The target is the DHHA1 domain-containing protein from a Marinimicrobia bacterium.

Target sequence: MGNILSNLTFECDNELAWFIIDKSTLDECDSTPEEVGGLTDFVRTIRGVEVALMILDSGHDTCRINYRSKGKYIINGIAKTLGGGGHPLAAGAVLEGSMETVLPKVLNETKQSLQEQKYQSK

Starting binder sequence: SNPSEESEEAAIRFLRKLLNLSFKRMGIKSPEERESLTNKYLSEFKKDPDSIIKFIEFIKELQ

Computed backbone of the complex, before any changes:
């Protein structure tokens, strides 16, 4: 309950690492965009990880999504599908909804895209 | 400065905030004790990013 880092989760044979920051944590930390991007980059450096995804509950029925890729997968298309955009290896989006609604949608879109890219590279 | 160094510095700043808050929520009331623990784990994370996984496992065992 108290350890914020414990929600870091690995999926897709360890290639996807994702992490949630709830509203109360975000409010207390007063993080900057540079800090969010930097931590997402750090998670990407964990052995086996190819895509790092951070989801932040900003409150007011809004979540922020941040992606970083190590290069194997292109993630700006996923971000664009979610209403955002960016660079092929660093992108993001802002989604309307609570964490409960946004998280499954974002994870499903992400996993689907990574699976599609994996098959196409064959 | 080097963009990858700036990104690493930003990550460390955020990790410091998250670690301090985590220790506070776990009941460590002394700011000095939280800072000491935070510096210890940040040093380990800088050396080996995978050490964050071991830290998470360790904290789960204390619960």
């Amino acid at each position: 309950m108290g350890n914020i880092l414990s929600n870091l989760t690995f999926e897709c044979d360890n290639e996807l690492a994702w992490f949630i920051i709830d509203k109360s944590t975000l409010d207390e930390c007063d993080s900057t965009p540079e800090e969010v991007g930097g931590l997402t980059d750090f998670v990407r450096t964990i052995r086996g990880v190819e895509v790092a995804l951070m989801i932040l509950d900003s409150g007011h029925d809004t979540c922020r999504i941040n992606y970083r890729s190590k290069g194997k997968y292109i993630i700006n298309g996923i971000a664009k599908t979610l209403g955002g955009g960016g660079h092929p290896l660093a992108a993001g989006a802002v989604l309307e909804g609570s964490m409960e609604t946004v998280l499954p949608k974002v994870l499903n879109e992400t996993k689907q895209s990574l699976q599609e890219q994996k098959y196409q590279s064959k | 400065s080097n963009p990858s160094e700036e990104s690493e510095e930003a990550a460390i700043r955020f990790l410091r905030k998250l670690l301090n808050l985590s220790f506070k929520r776990m009941g460590i009331k002394s700011p000095e004790e939280r800072e000491s623990l935070t510096n210890k784990y940040l040093s380990e994370f800088k050396k080996d990013p995978d050490s964050i996984i071991k830290f998470i496992e360790f904290i789960k065992e204390l619960q």

Every structure and every outcome described here is computed by a model, and none has been tested at the bench.

## Pro3Ile

The substitution is Pro3Ile, in the loop ahead of the binder's first helix. This variant ranks better, a plain predicted gain, and becomes the running best. Pro3 has no steady contact with the target. Ile3 settles against target Asp41 and Phe42, and nearby the binder's Ala11 also reaches Phe42. The likely reason is simple: a larger oily side chain gives Phe42 a partner where there was none.

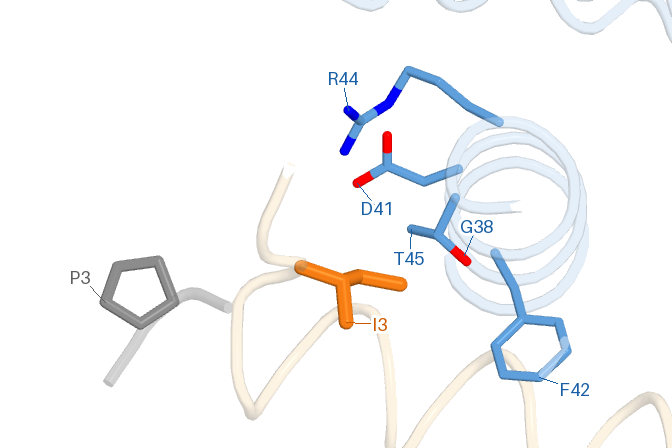
Pro3Ile, with the old side chain in gray, the new one in orange and target residues Gly38, Asp41, Phe42, Arg44 and Thr45 in blue. Throughout, dashed lines are the polar contacts of just the one model drawn; some don't hold up in repeat predictions, and the text doesn't count them.

## Leu18Lys/Phe45Tyr

Two substitutions come together: Leu18Lys in helix 1 and Phe45Tyr in helix 2. The predicted loss is large, and the running best stays as it was. Before the change, Leu18 touches target Ile4 and Phe45 touches target Phe42. Afterwards the model gives no reliable placement for either new residue, so there are no new contacts to interpret. A charged lysine in place of an oily leucine beside Ile4 is a plausible problem, but the pair was not separated.

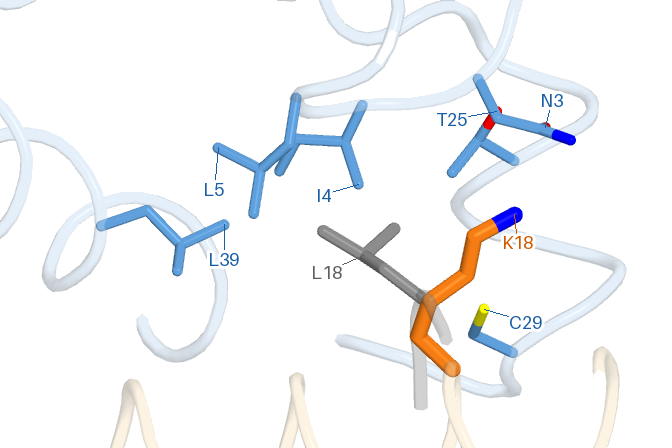
Leu18Lys, shown with target residues Asn3, Ile4, Leu5, Thr25, Cys29 and Leu39.

## Ile52Leu

Here the binder's helix 3 takes Ile52Leu. The predicted effect is about neutral, so the running best keeps its isoleucine. Ile52 rests on target Phe42, while Leu52 turns up against target Leu8 instead. Isoleucine and leucine are equally oily and similar in size, which probably explains why one contact can be exchanged for another at so little cost.

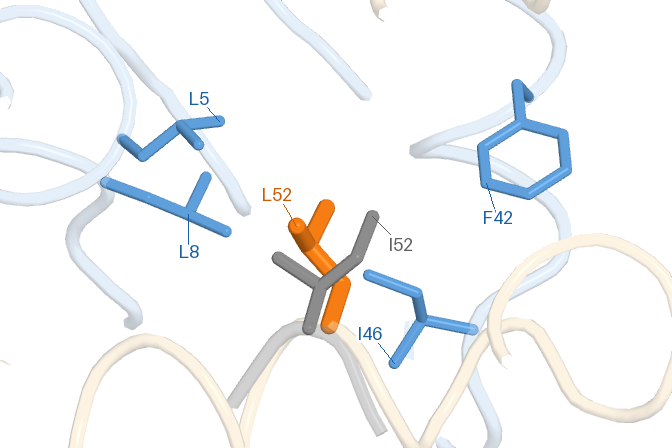
Ile52Leu, shown with target residues Leu5, Leu8, Phe42 and Ile46.

## Arg25Thr

Arg25Thr falls towards the end of helix 1. It ranks level with the running best, which is not replaced. That is surprising on paper. Arg25 touches target Gly2, hydrogen-bonds to Ser24 and Thr25, and forms a salt bridge with Glu28; the binder's new Thr25 holds no steady contact at all. Leu15 and Leu18 of the binder lose contacts too. The contact list doesn't explain the even result, though it suggests that this arginine's polar network counts for less than it appears to.

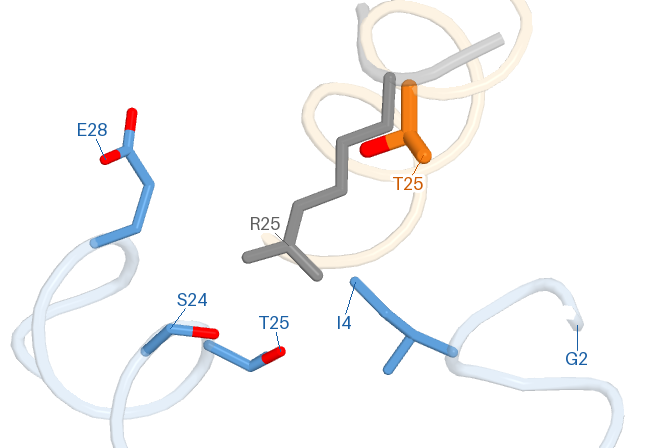
Arg25Thr, shown with target residues Gly2, Ile4, Ser24, Thr25 and Glu28.

## Ile3Val/Phe55Ile

This variant pairs Ile3Val in the first loop with Phe55Ile in helix 3. It ranks far worse and is dropped. Val3 keeps both of its predecessor's contacts, target Asp41 and Phe42. Phe55 had been lying against target Leu5, and Ile55 loses that contact. The binder's Leu15 also lets go of Leu5 and Phe42. The lost aromatic ring may matter, but with two changes made at once the damage can't be assigned to either.

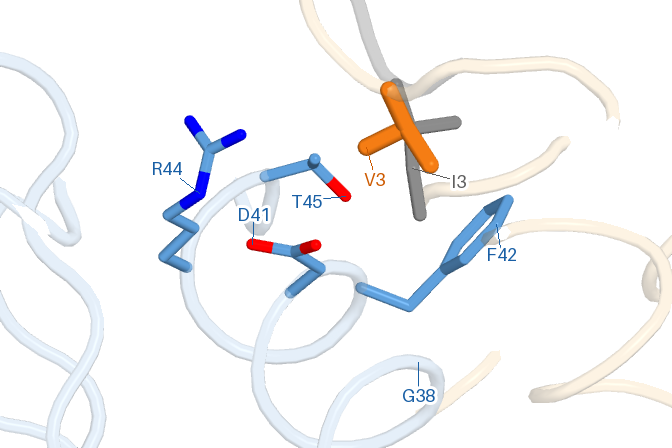
Ile3Val, shown with target residues Gly38, Asp41, Phe42, Arg44 and Thr45.

## Phe55Leu

Phe55Leu returns to the same helix 3 position, this time alone. The predicted effect is negative, a plain loss, and Phe55 stays in the running best. Once again the contact with target Leu5 disappears. New contacts form elsewhere, including Ile53 on target Ile46 and Gln63 on target Asn3, but they don't make up for it. Leucine is oily as well, so the inference is that the larger aromatic side chain is what lets this position reach Leu5.

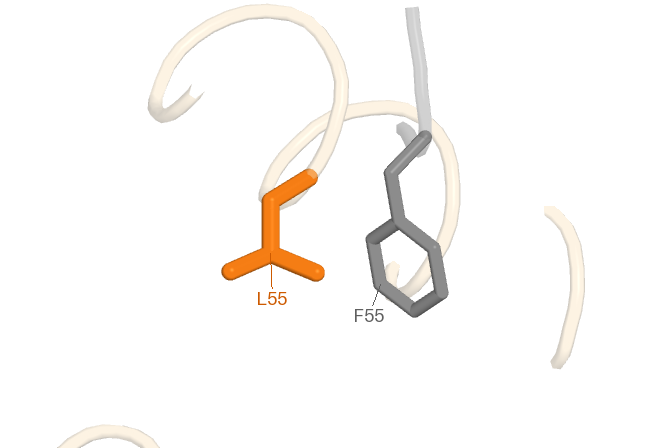
Phe55Leu, with no target residue close enough to be drawn.

## Phe14Leu/Ile56Phe

Two substitutions swap sizes: Phe14Leu makes helix 1 smaller, and Ile56Phe makes helix 3 larger. The variant ranks better and becomes the running best. Phe14 had touched a wide set of target residues, among them Ile21, Cys29 and Ser31; Leu14 keeps only Glu35, Val36 and Leu39. Ile56 had touched Leu5, Ser6 and Leu8, whereas Phe56 holds Leu5 and Leu8 and adds Phe19 and Val43. The bigger aromatic side chain probably fills more of that oily patch. Still, the gain belongs to the pair, since neither change was tried alone.

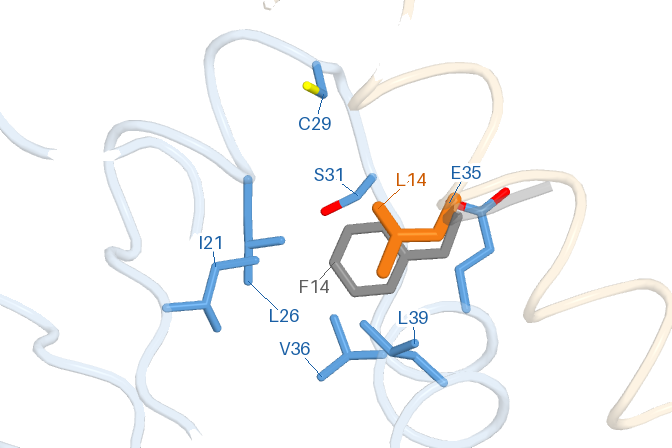
Phe14Leu, shown with target residues Ile21, Leu26, Cys29, Ser31, Glu35, Val36 and Leu39.

## Leu14His

Leu14His now tests the helix 1 position by itself. The predicted loss is large, and Leu14 remains. Counting contacts would mislead here: His14 still touches target Glu35, Val36 and Leu39, and it adds hydrogen bonds to Ser31 and to the backbone of Glu35. Elsewhere, the binder's Asp50 loses its salt bridge with target Arg47. The likeliest reading is that a polar ring sits poorly beside Val36 and Leu39, and that its hydrogen bonds don't repay the cost.

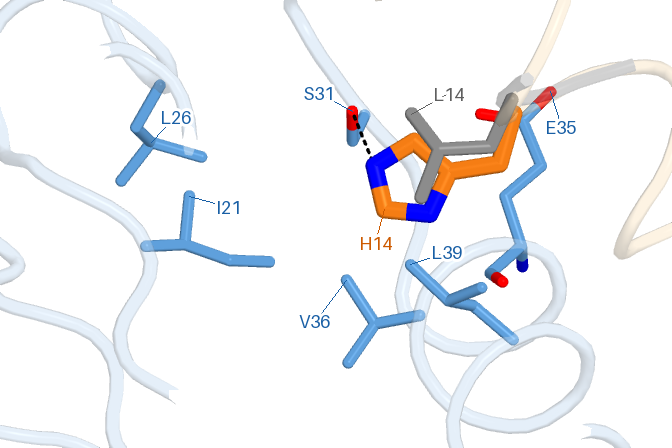
Leu14His, shown with target residues Ile21, Leu26, Ser31, Glu35, Val36 and Leu39.

## Phe56Met

Phe56Met probes the helix 3 position that had become phenylalanine. It ranks worse, and the running best is unchanged. Phe56 touches target Leu5, Leu8, Phe19 and Val43. Met56 stays with Leu5 and Leu8 and picks up Ser6, but loses Phe19 and Val43. Methionine is oily but not aromatic, and it seems a poorer match for this patch.

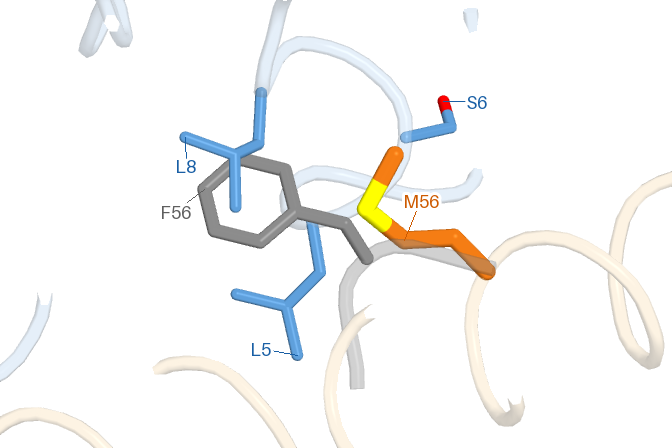
Phe56Met, shown with target residues Leu5, Ser6 and Leu8.

## Asn2Asp/Arg25Tyr

Asn2Asp in the first loop is joined by Arg25Tyr in helix 1. The predicted effect is close to nil, and the running best carries on without them. At position 2 the hydrogen bond to target Arg44 comes from the binder's backbone, so it survives the new side chain. At position 25, arginine's salt bridge with target Glu28 gives way to a hydrogen bond with the same residue, and contact with Ile4 is kept. Tyrosine can plausibly stand in for arginine here, being both polar and aromatic.

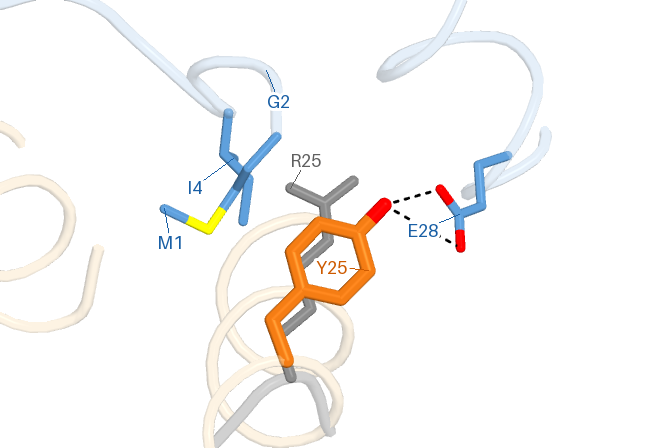
Arg25Tyr, shown with target residues Met1, Gly2, Ile4 and Glu28.

## Arg13Leu/Leu21Phe

Both substitutions, Arg13Leu and Leu21Phe, lie in helix 1. Together they rank worse and are set aside. Arg13 forms salt bridges with target Glu34 and Glu35; Leu13 still touches Glu35 but can't pair with its charge. Phe21, meanwhile, gains ground, keeping Ile4 and Glu28 and adding Thr25 and Cys29. Losing a positive charge next to two acidic residues may well outweigh that, although the pair doesn't prove it.

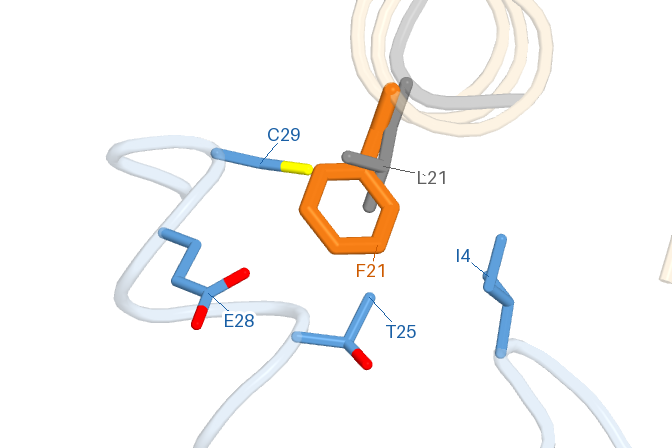
Leu21Phe, shown with target residues Ile4, Thr25, Glu28 and Cys29.

## Phe56Tyr

Phe56Tyr keeps the aromatic ring in helix 3 and adds a hydroxyl. The predicted effect is negative, and Phe56 stays. Tyr56 still meets target Leu5 and Leu8, but it trades Phe19 and Val43 for Ser6 and Asn7. Ser7 of the binder also loses its hydrogen bond to Asp41. The added polarity probably draws the side chain towards more polar neighbors and away from the oily ones.

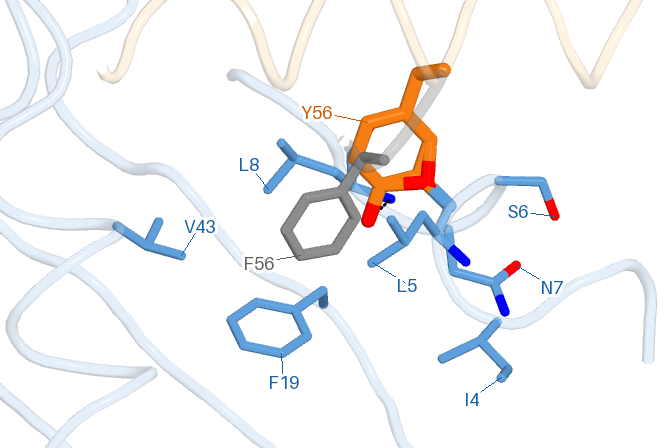
Phe56Tyr, shown with target residues Ile4, Leu5, Ser6, Asn7, Leu8, Phe19 and Val43.

## Lys17Ala/Ile52Tyr

This variant combines Lys17Ala in helix 1 with Ile52Tyr in helix 3. It ranks far worse, leaving the running best in place. Lys17 has a salt bridge with target Glu35 and a hydrogen bond to the backbone of Asp30; Ala17 retains only its contact with Cys29. Ile52 touches Leu39, Val43 and Ile46, while Tyr52 meets Phe42 and Ile46. Removing the lysine's charge is a likely cost, but its share can't be separated from that of the bulkier, more polar Tyr52.

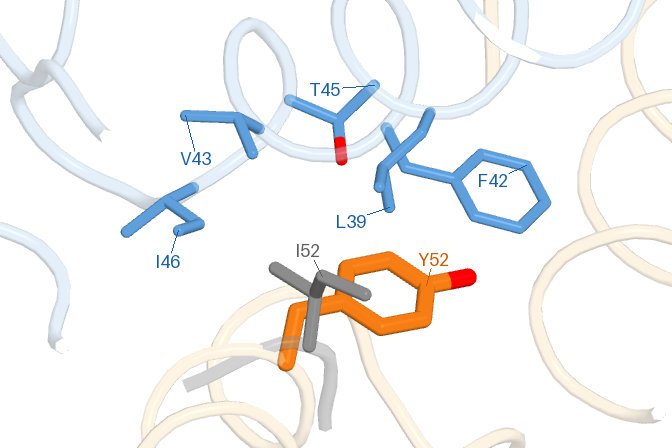
Ile52Tyr, shown with target residues Leu39, Phe42, Val43, Thr45 and Ile46.

## Ala11Tyr/Ile52Phe

Ala11Tyr in helix 1 and Ile52Phe in helix 3 arrive together. The predicted loss is large, and neither is kept. Tyr11 touches the same target residues as Ala11 did, Gly38 and Phe42. Phe52 gives up Leu39 and Val43 for Phe42, holding on to Ile46. Further off, Ile3 loses Asp41 and the backbone hydrogen bond from Asn2 to Arg44 is gone. Both new side chains are much larger, so crowding is a fair guess, with the blame unassigned.

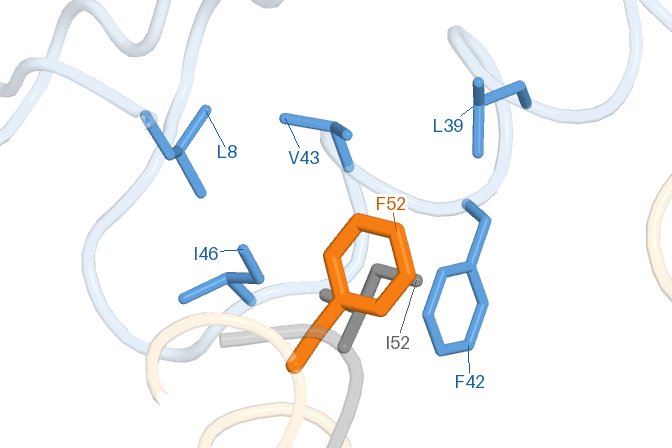
Ile52Phe, shown with target residues Leu8, Leu39, Phe42, Val43 and Ile46.

## Ala11Gly/Ser51Asn

Ala11Gly in helix 1 comes with Ser51Asn in helix 3. The variant ranks better, a plain predicted gain, and is the new running best. Neither site explains this directly. Gly11 has only faint contact with target Glu35, Gly38, Leu39 and Phe42, and position 51 has no steady contact before or after. What does change is nearby: the binder's Glu8, Ile12 and Leu15 all now touch Phe42. Glycine's small size may allow this closer approach, but Ser51Asn can't be ruled out as a contributor.

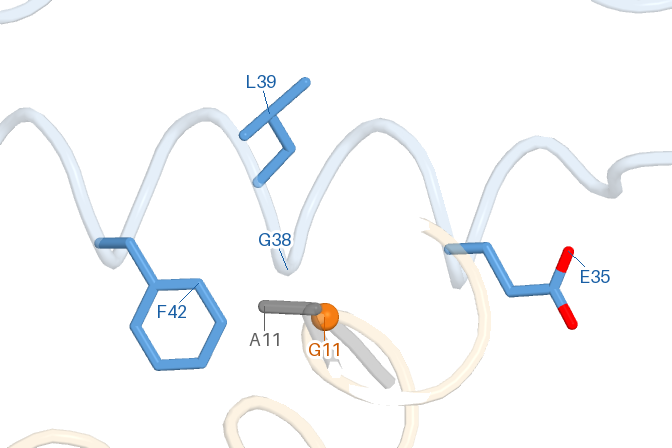
Ala11Gly, shown with target residues Glu35, Gly38, Leu39 and Phe42.

## Ala10Asn/Ser22Ala

Two helix 1 substitutions follow, Ala10Asn and Ser22Ala. They rank about even with the running best, which stands. Ala10 touches target Glu34 and Glu35; Asn10 keeps only Glu34, though the binder's Lys17 gains contact with Glu35. Position 22 brushes target Ile4 with either residue. With so little of the interface altered, a flat result is unsurprising.

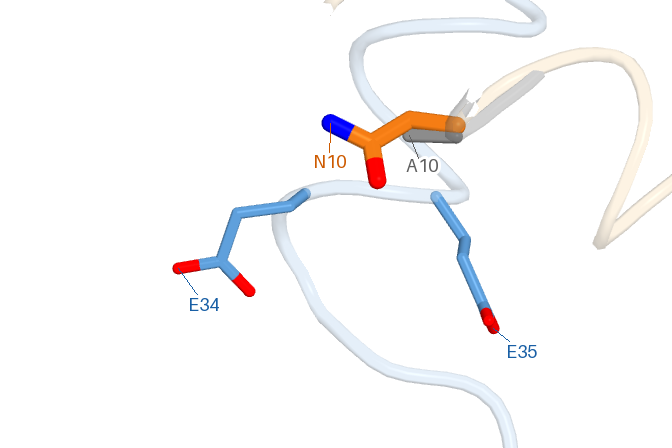
Ala10Asn, shown with target residues Glu34 and Glu35.

## Glu8Tyr/Phe56Tyr

Glu8Tyr in helix 1 is combined with a second look at Phe56Tyr in helix 3. The variant ranks far worse and is not carried forward. Tyr8 keeps the contact with target Phe42. Tyr56 leaves Leu5, Leu8, Phe19, Leu39 and Val43 for Ser6 and Asn7, with a hydrogen bond to the backbone of Ser6. As in the earlier test of this tyrosine, the polar group appears to cost the position its oily partners; what Glu8Tyr adds is unclear.

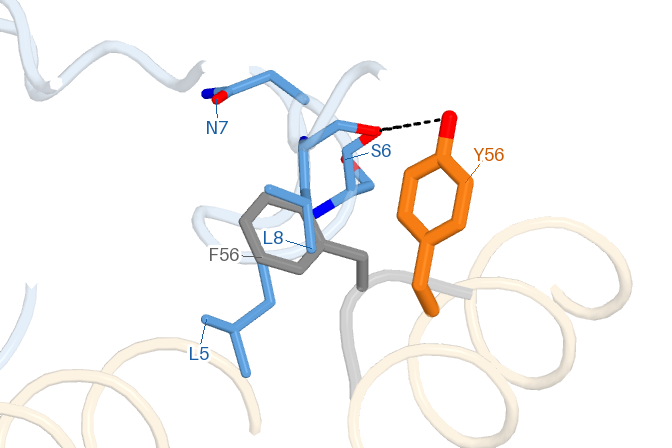
Phe56Tyr, shown with target residues Leu5, Ser6, Asn7 and Leu8.

## The overall best

The best design is therefore the variant that brought in Ala11Gly/Ser51Asn, which also carries Pro3Ile and Phe14Leu/Ile56Phe. It ranks far better than the start, by prediction.

Final binder sequence: SNISEESEEAGIRLLRKLLNLSFKRMGIKSPEERESLTNKYLSEFKKDPDNIIKFFEFIKELQ

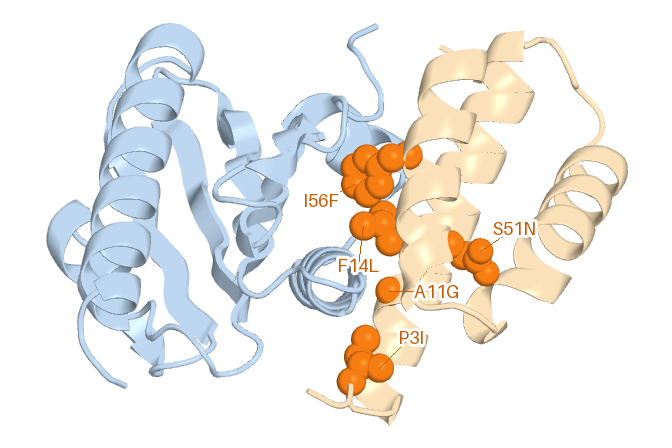
The whole final complex, target in pale blue and binder in pale orange, with the side chains that differ from the start as orange spheres.

## What this target wants from a binder

The predictions favor an oily core with charge at its edge. Position 56 carries much of that core: phenylalanine reaches target Leu5, Leu8, Phe19, Leu39 and Val43, and both methionine and tyrosine rank worse there. Position 55 also favors phenylalanine, against Leu5. Position 14 favors leucine over polar histidine, and position 3 favors isoleucine over proline, beside Phe42. At position 52, isoleucine and leucine do equally well; the larger aromatics appeared only in losing pairs.

Around this core, Arg13 and Lys17 face acidic Glu35, and keeping their positive charge looks prudent, though neither was tested alone. Position 11 seems to want a small residue, with the same reservation. Position 25 is forgiving, despite its many contacts.

The things to avoid are polar groups placed among the oily residues and, probably, extra bulk where the helices lie close to the target. New hydrogen bonds are no guarantee of a better predicted result, as His14 shows.